Mutating a nanobody against a DUF600 family protein

The target is a DUF600 family protein from Massilia, possibly a single domain of it: MSKKDEVVREMAGVLLEFMALTKLDWDATYFRFASPGGGTTSSEWLYRKNRELDYFQGIAQLEMTYQTTLEKLAENLSAEIVSEGRERPVVIVATVDSEKNYNLKFDYKNPSALEIRPLSLGMANSYFGDEIVIDKNIEGFQEHLKGLAS

The starting nanobody, numbered sequentially rather than by an antibody scheme: AVQLQASGGGFVQPGGSLRLSCAASGFTDPRISMGWFRQAPGKEREFVSYIRLIVGWTYYEDSVKGRFTISRDNSKNTVYLQMNSLRAEDTATYYCAAATNPSSLTEVEGVDYWGQGTQVTVSS

The predicted pose of the binder on its target:
Amino acid sequence: MSKKDEVVREMAGVLLEFMALTKLDWDATYFRFASPGGGTTSSEWLYRKNRELDYFQGIAQLEMTYQTTLEKLAENLSAEIVSEGRERPVVIVATVDSEKNYNLKFDYKNPSALEIRPLSLGMANSYFGDEIVIDKNIEGFQEHLKGLAS
Amino acid sequence: AVQLQASGGGFVQPGGSLRLSCAASGFTDPRISMGWFRQAPGKEREFVSYIRLIVGWTYYEDSVKGRFTISRDNSKNTVYLQMNSLRAEDTATYYCAAATNPSSLTEVEGVDYWGQGTQVTVSS
């Protein structure tokens, strides 16, 4: 297992632990870190329950503590990718589900990396990528996303 | 006060096994990771293994993966390091370590509490 794979597993563990501590009913969580260069970064964090996406409420201190560690791990992951001779990602999206499956997606060219925060949860696909809206059974939500993608 | 009490070190021949134990007390925050670092003579203290106690996820340094197993007592803040297939390069002082999560317990700088070391010597 490479050092990169170990950092990925650490990020997944931190995400899973946070969701366990929230006591929320959840089926997936999504953490997005944008670092396009030039010193400015952003991150955004959502969870899913029964096909609905939401921000965390009433737990801002716990969220900030965990978000800070996730941001550091994301920076470490980018550094490890570069040390392997690969292009530095400008966006990292980490996903964990309640069955402990995890996945990371990398975006190496994204002109909107820092500019777009979901204005509503219905726009989260453009921000986190197509997989965050893979509820193929929500017809109206998918029509909304088609309108945004035009 | 937070305390970590480690035990189980000793002398063993190559290919042998040892089991280290570390009991933690005095924690008020249940968000704990526990693990092991080691320091060979003339070297820096380095990560060996840790477990995030809330979720039970385990992490290992590459050179020990498949040979060492970290585990916990379900109802206590006690962790164990089962060390199998020991090699001469595993000779070191082993330190129990703990941190309040979410910090990763893979770097010395991330450790909040250290136990006293226990010596493991692997020699023929």
């Amino acid at each position: 297992m490479s050092k990169k794979d170990e950092v990925v597993r650490e990020m997944a563990g931190v995400l899973l632990e946070f969701m366990a501590l929230t006591k929320l009913d959840w089926d997936a969580t999504y953490f997005r870190f944008a670092s396009p260069g030039g010193g400015t970064t952003s991150s955004e964090w959502l969870y899913r329950k029964n096909r609905e996406l939401d921000y965390f409420q009433g737990i801002a201190q716990l969220e900030m503590t965990y978000q800070t560690t996730l941001e550091k791990l994301a920076e470490n992951l980018s550094a490890e990718i570069v040390s392997e001779g690969r292009e530095r990602p400008v966006v990292i999206v980490a996903t964990v589900d309640s069955e402990k499956n995890y996945n990371l997606k990398f975006d190496y060219k994204n002109p909107s990396a820092l500019e777009i925060r979901p204005l509503s949860l219905g726009m989260a696909n453009s921000y986190f990528g197509d997989e965050i809206v893979i509820d193929k059974n929500i017809e109206g939500f998918q029509e909304h996303l088609k309108g945004l993608a035009s | 006060a937070v305390q970590l009490q480690a035990s189980g070190g000793g002398f063993v021949q190559p290919g042998g096994s040892l089991r280290l134990s570390c009991a933690a007390s005095g924690f008020t925050d249940p968000r704990i990771s526990m693990g092991w670092f080691r320091q060979a003579p003339g070297k820096e203290r380095e990560f060996v293994s840790y477990i995030r106690l809330i979720v039970g996820w385990t992490y290992y340094e590459d050179s020990v993966k498949g040979r060492f197993t970290i585990s916990r007592d379900n109802s206590k803040n006690t962790v164990y390091l089962q060390m199998n297939s020991l090699r001469a390069e595993d000779t070191a002082t082993y330190y129990c370590a703990a941190a309040t999560n979410p910090s990763s317990l893979t770097e010395v700088e991330g450790v909040d509490y250290w136990g006293q070391g226990t010596q493991v010597t692997v020699s023929s």

Every structure and binding outcome here is a computed prediction, not a measurement.

What happens when I54A shortens a side chain in the binder's CDR2?

Result: The modelled interaction is about unchanged, and the starting design remains the parent. Ile54 rests against target Glu17 and Leu21, whereas alanine has no steady partner. New contacts nearby, including a backbone hydrogen bond from binder Val55 to target Lys100, may compensate.

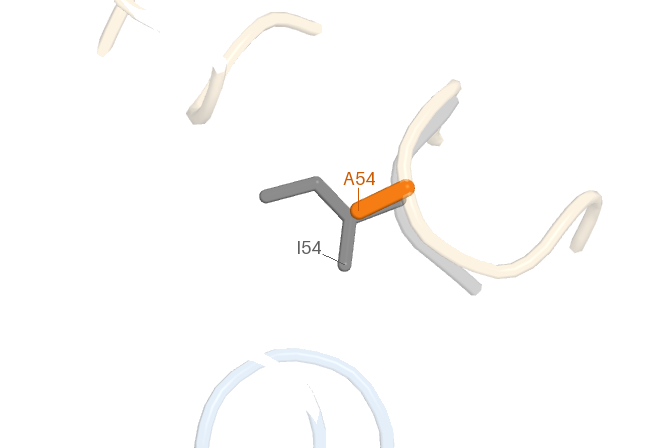
I54A with the old binder laid onto the new pose, old side chain gray and new orange; target residues, otherwise blue, are too distant to draw. Each close-up shows one of several predicted models, with close polar atoms joined by dashes; the description keeps to bonds found in a majority of the models.

Does removing a methyl group in CDR3 with A99G matter?

Result: The modelled interaction gets stronger, and this candidate becomes the parent. Neither residue steadily touches the target. Binder Trp57 trades target Ala12 for Lys100, but the contacts do not clearly explain the gain.

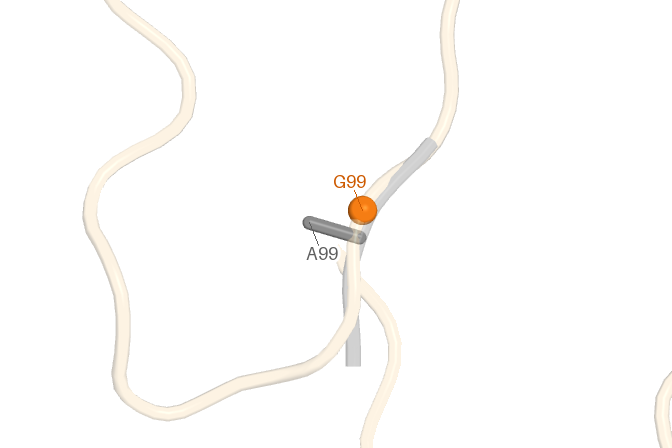
A99G, with no target residue near enough to draw.

How does L53A fare in CDR2?

Result: It is inferior by the score. Neither side chain holds a target contact, yet binder Arg31 loses target Leu62, and Trp57 shifts back from target Lys100 to Ala12. Binder Tyr50 does gain a hydrogen bond to target Glu10. The leucine may help position the loops.

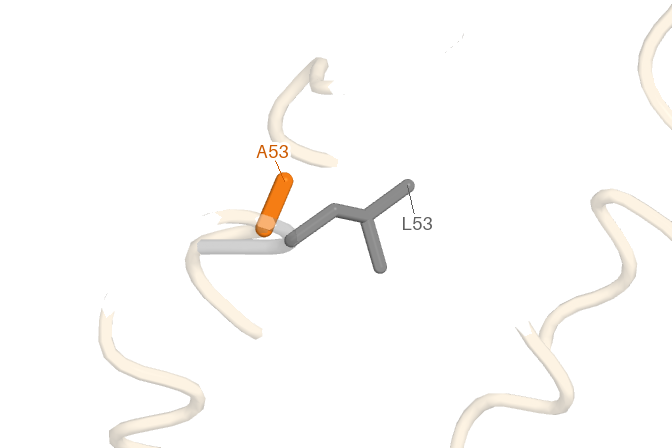
L53A, with no target residue within drawing range.

What about S104K, which adds a positive charge to CDR3?

Result: The modelled interaction gets much weaker. Ser104 hydrogen-bonds to target Glu10, while the lysine candidate cannot be placed reliably on the target. Opposite charges attract, but lysine may be too long for a site that suits a small hydroxyl.

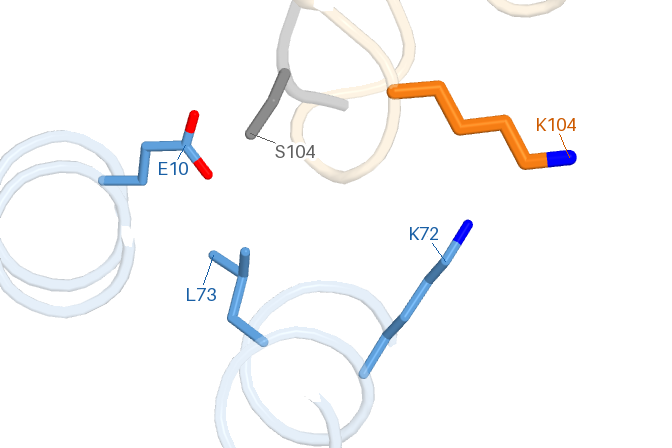
S104K laid onto the parent's pose, with target Glu10, Lys72 and Leu73.

In CDR1, what does R31N do?

Result: This candidate is far inferior by the score. Arg31 lies against target Leu21 and Leu62; asparagine keeps Leu21 and hydrogen-bonds to Tyr66 but gives up Leu62. Binder Ser104 also loses its bond to target Glu10. Arginine's long hydrocarbon stem probably suits these leucines better than a short amide does.

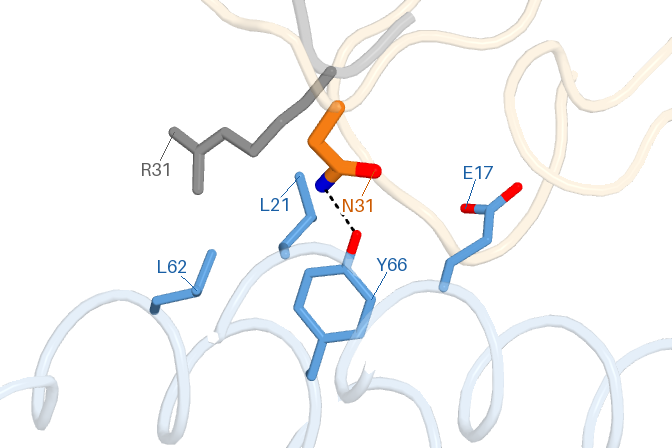
R31N beside target Glu17, Leu21, Leu62 and Tyr66.

What follows when V108E puts an acid in CDR3?

Result: The score is essentially level, and the parent stays. Neither valine nor glutamate engages the target steadily, so this position appears to lie outside the interface.

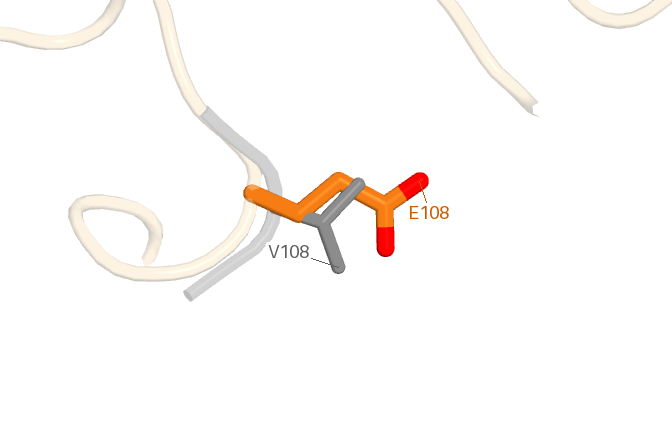
V108E, with no target residue close enough to show.

How does P102T, replacing a CDR3 proline, compare?

Result: The modelled interaction weakens. Pro102 nestles against Thr65, Tyr66 and Thr69 on a target helix. Threonine adds a hydrogen bond to Thr69 but leaves Thr65, and binder Asn101 loses its hold on target Glu17. Proline's rigid ring may both fit the helix and orient its neighbour.

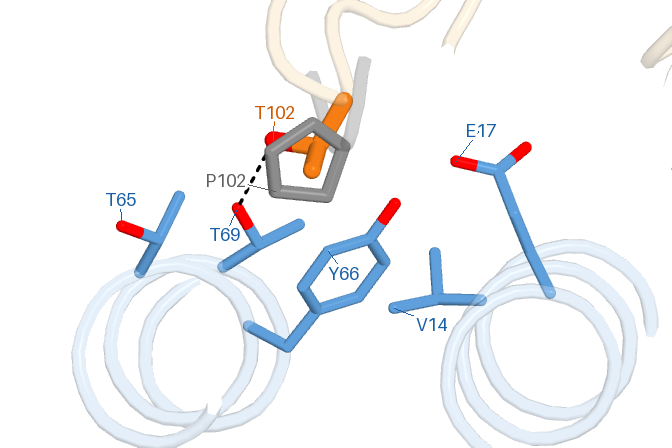
P102T among target Val14, Glu17, Thr65, Tyr66 and Thr69.

And an aromatic ring there, with P102Y?

Result: By the score, it is far inferior to the parent. Tyrosine still touches target Thr65 and Tyr66, with a backbone hydrogen bond to Thr69 in place of packing, while binder Trp57 loses target Lys100. These modest changes hardly explain so large a drop; proline's shape or backbone restraint may be what is missing.

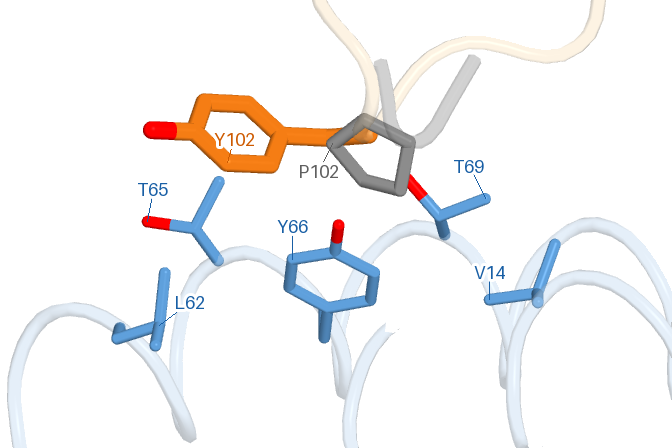
P102Y with target Val14, Leu62, Thr65, Tyr66 and Thr69.

Back in CDR2, what comes of W57D?

Result: The modelled interaction gets weaker. Trp57 spreads across target Arg9, Gly13, Leu16, Lys100 and Tyr102, whereas aspartate only grazes Gly13. Binder Arg52 also moves its salt bridge from target Glu17 to Glu10. A broad ring can cover the helix surface that a glycine leaves open, which a small acid presumably cannot.

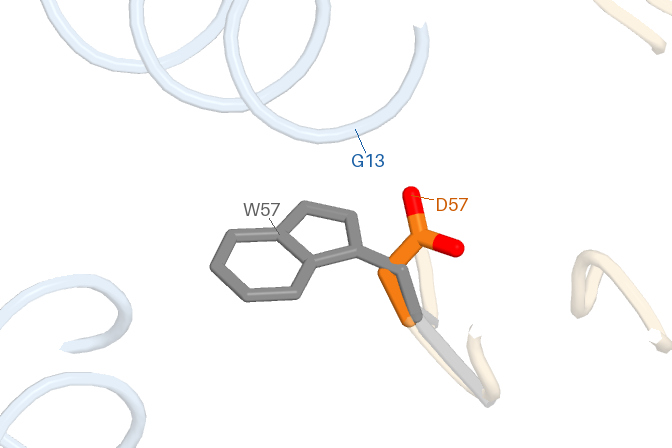
W57D near target Gly13, with the old binder laid onto the new pose.

What does tryptophan do in CDR3, through P102W?

Result: A much weaker modelled interaction follows. Proline's seat on target Thr65, Tyr66 and Thr69 gives way to a complex with no dependable arrangement. New contacts cannot be read, though added bulk and lost rigidity are plausible causes.

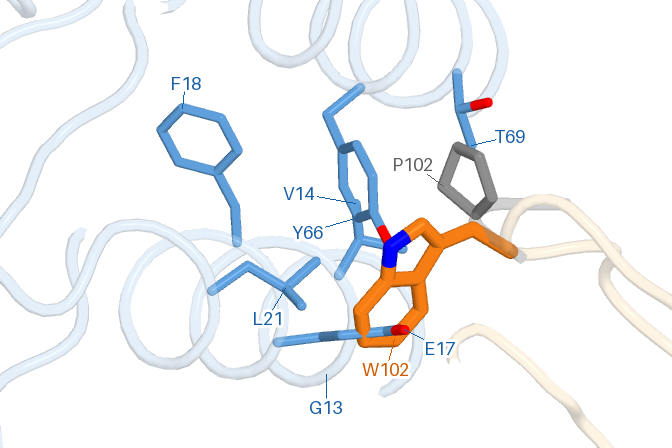
P102W laid onto the parent's pose, with target Gly13, Val14, Glu17, Phe18, Leu21, Tyr66 and Thr69.

Does Y59F, deleting a hydroxyl in CDR2, make a difference?

Result: The candidate is inferior by the score. Both rings lie against target Arg9 and Glu10, so the contacts leave the loss unexplained. The hydroxyl may simply suit these charged surroundings.

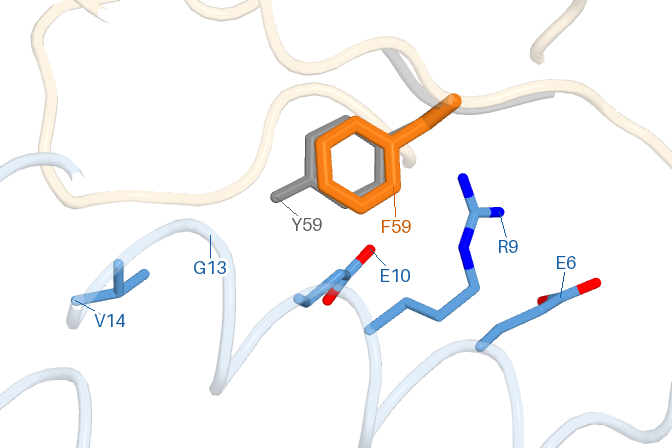
Y59F beside target Glu6, Arg9, Glu10, Gly13 and Val14.

How is the flexible, polar side chain of P102Q received?

Result: It is far inferior by the score. The prediction settles on no trustworthy pose to compare with proline's packing on the target helix. Small, aromatic and flexible replacements have all lost ground, suggesting that the compact, constrained ring itself matters.

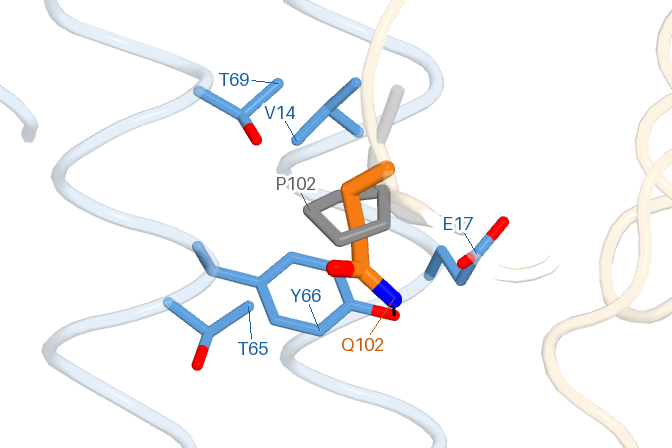
P102Q with target Val14, Glu17, Thr65, Tyr66 and Thr69.

What is the effect of Y50V in CDR2?

Result: The modelled interaction weakens sharply. Tyr50 only brushes target Glu10, and valine makes no lasting contact, but binder Asn101 loses both its hydrogen bond and its packing with target Glu17. The tyrosine may therefore brace CDR3, a role its own light contact would not reveal.

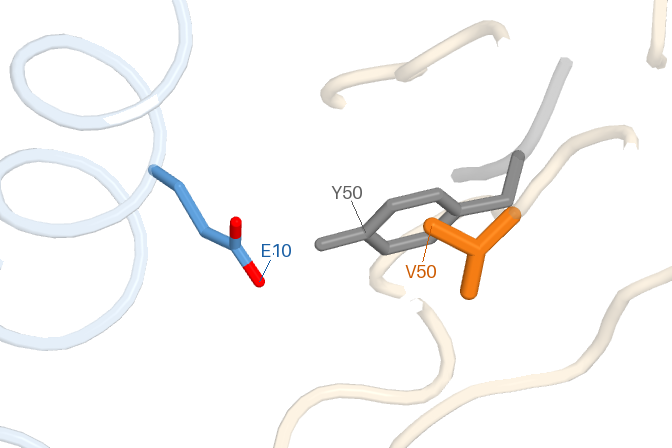
Y50V near target Glu10.

Where does V55I, one carbon larger, leave the design?

Result: It roughly ties by the score and is not kept. In the parent, CDR2's Val55 touches target Glu17; isoleucine reaches Gly13 and Leu16 as well. Wider contact does not necessarily strengthen predicted binding.

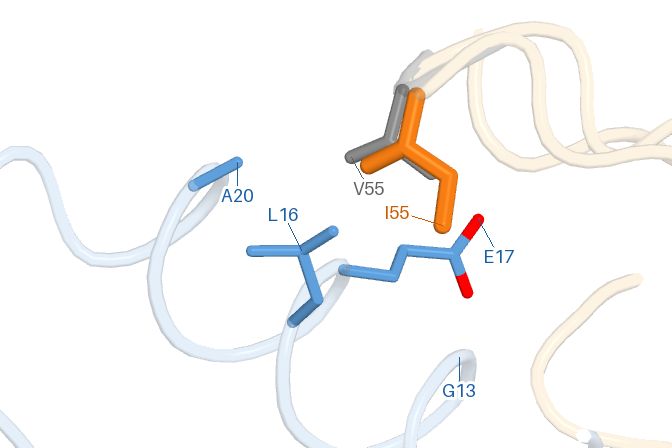
V55I with target Gly13, Leu16, Glu17 and Ala20.

What happens when N101S exchanges an amide for a hydroxyl in CDR3?

Result: The candidate is superior by the score and becomes the parent. Serine keeps the hydrogen bond to target Glu17 without asparagine's packing, while binder Arg52 now settles against target Gly13 and Glu17. The smaller residue may make room for that arginine.

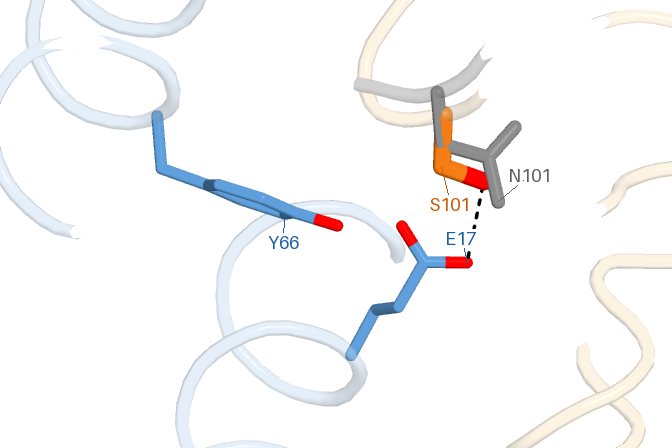
N101S beside target Glu17 and Tyr66.

The best design overall carries A99G/N101S, and its modelled interaction is much stronger than the starting design's, with a confidently predicted interface: AVQLQASGGGFVQPGGSLRLSCAASGFTDPRISMGWFRQAPGKEREFVSYIRLIVGWTYYEDSVKGRFTISRDNSKNTVYLQMNSLRAEDTATYYCAAGTSPSSLTEVEGVDYWGQGTQVTVSS

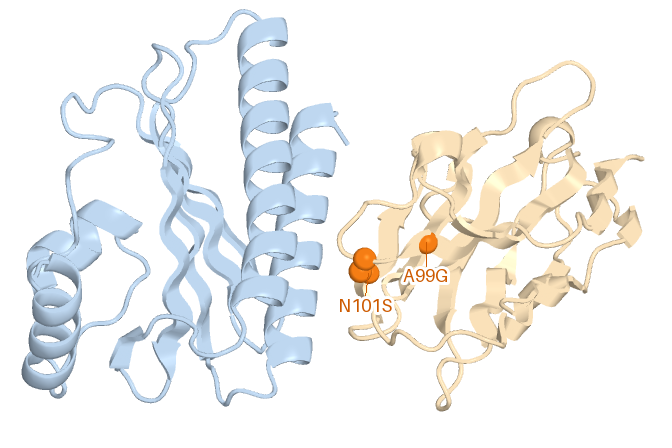
The final complex, target pale blue and binder pale orange, with the A99G/N101S changes as orange spheres.

What, then, does this target want? The predictions favor positive and hydrogen-bonding groups placed precisely around its Glu10 and Glu17. In the final model, binder Arg52 forms salt bridges to both, Tyr50 and Ser104 hydrogen-bond to Glu10, and Ser101 bonds to Glu17. Small hydroxyl side chains are preferred at binder positions 101 and 104, and glycine over alanine at 99.

Around this polar centre, the predictions favor well-shaped packing from the binder: a broad aromatic Trp57 over target Gly13 and Leu16, Tyr59 with its hydroxyl beside target Arg9 and Glu10, a long Arg31 across target Leu21 and Leu62, and a compact Pro102 against target Thr65, Tyr66 and Thr69. Binder positions 54, 55 and 108 tolerate the mutations tried.

The predictions disfavor replacing binder Pro102, putting lysine at 104, or shrinking Arg31 or Trp57. They also favor keeping Tyr50 and Leu53, since a residue with little or no target contact may still support those that carry the interface.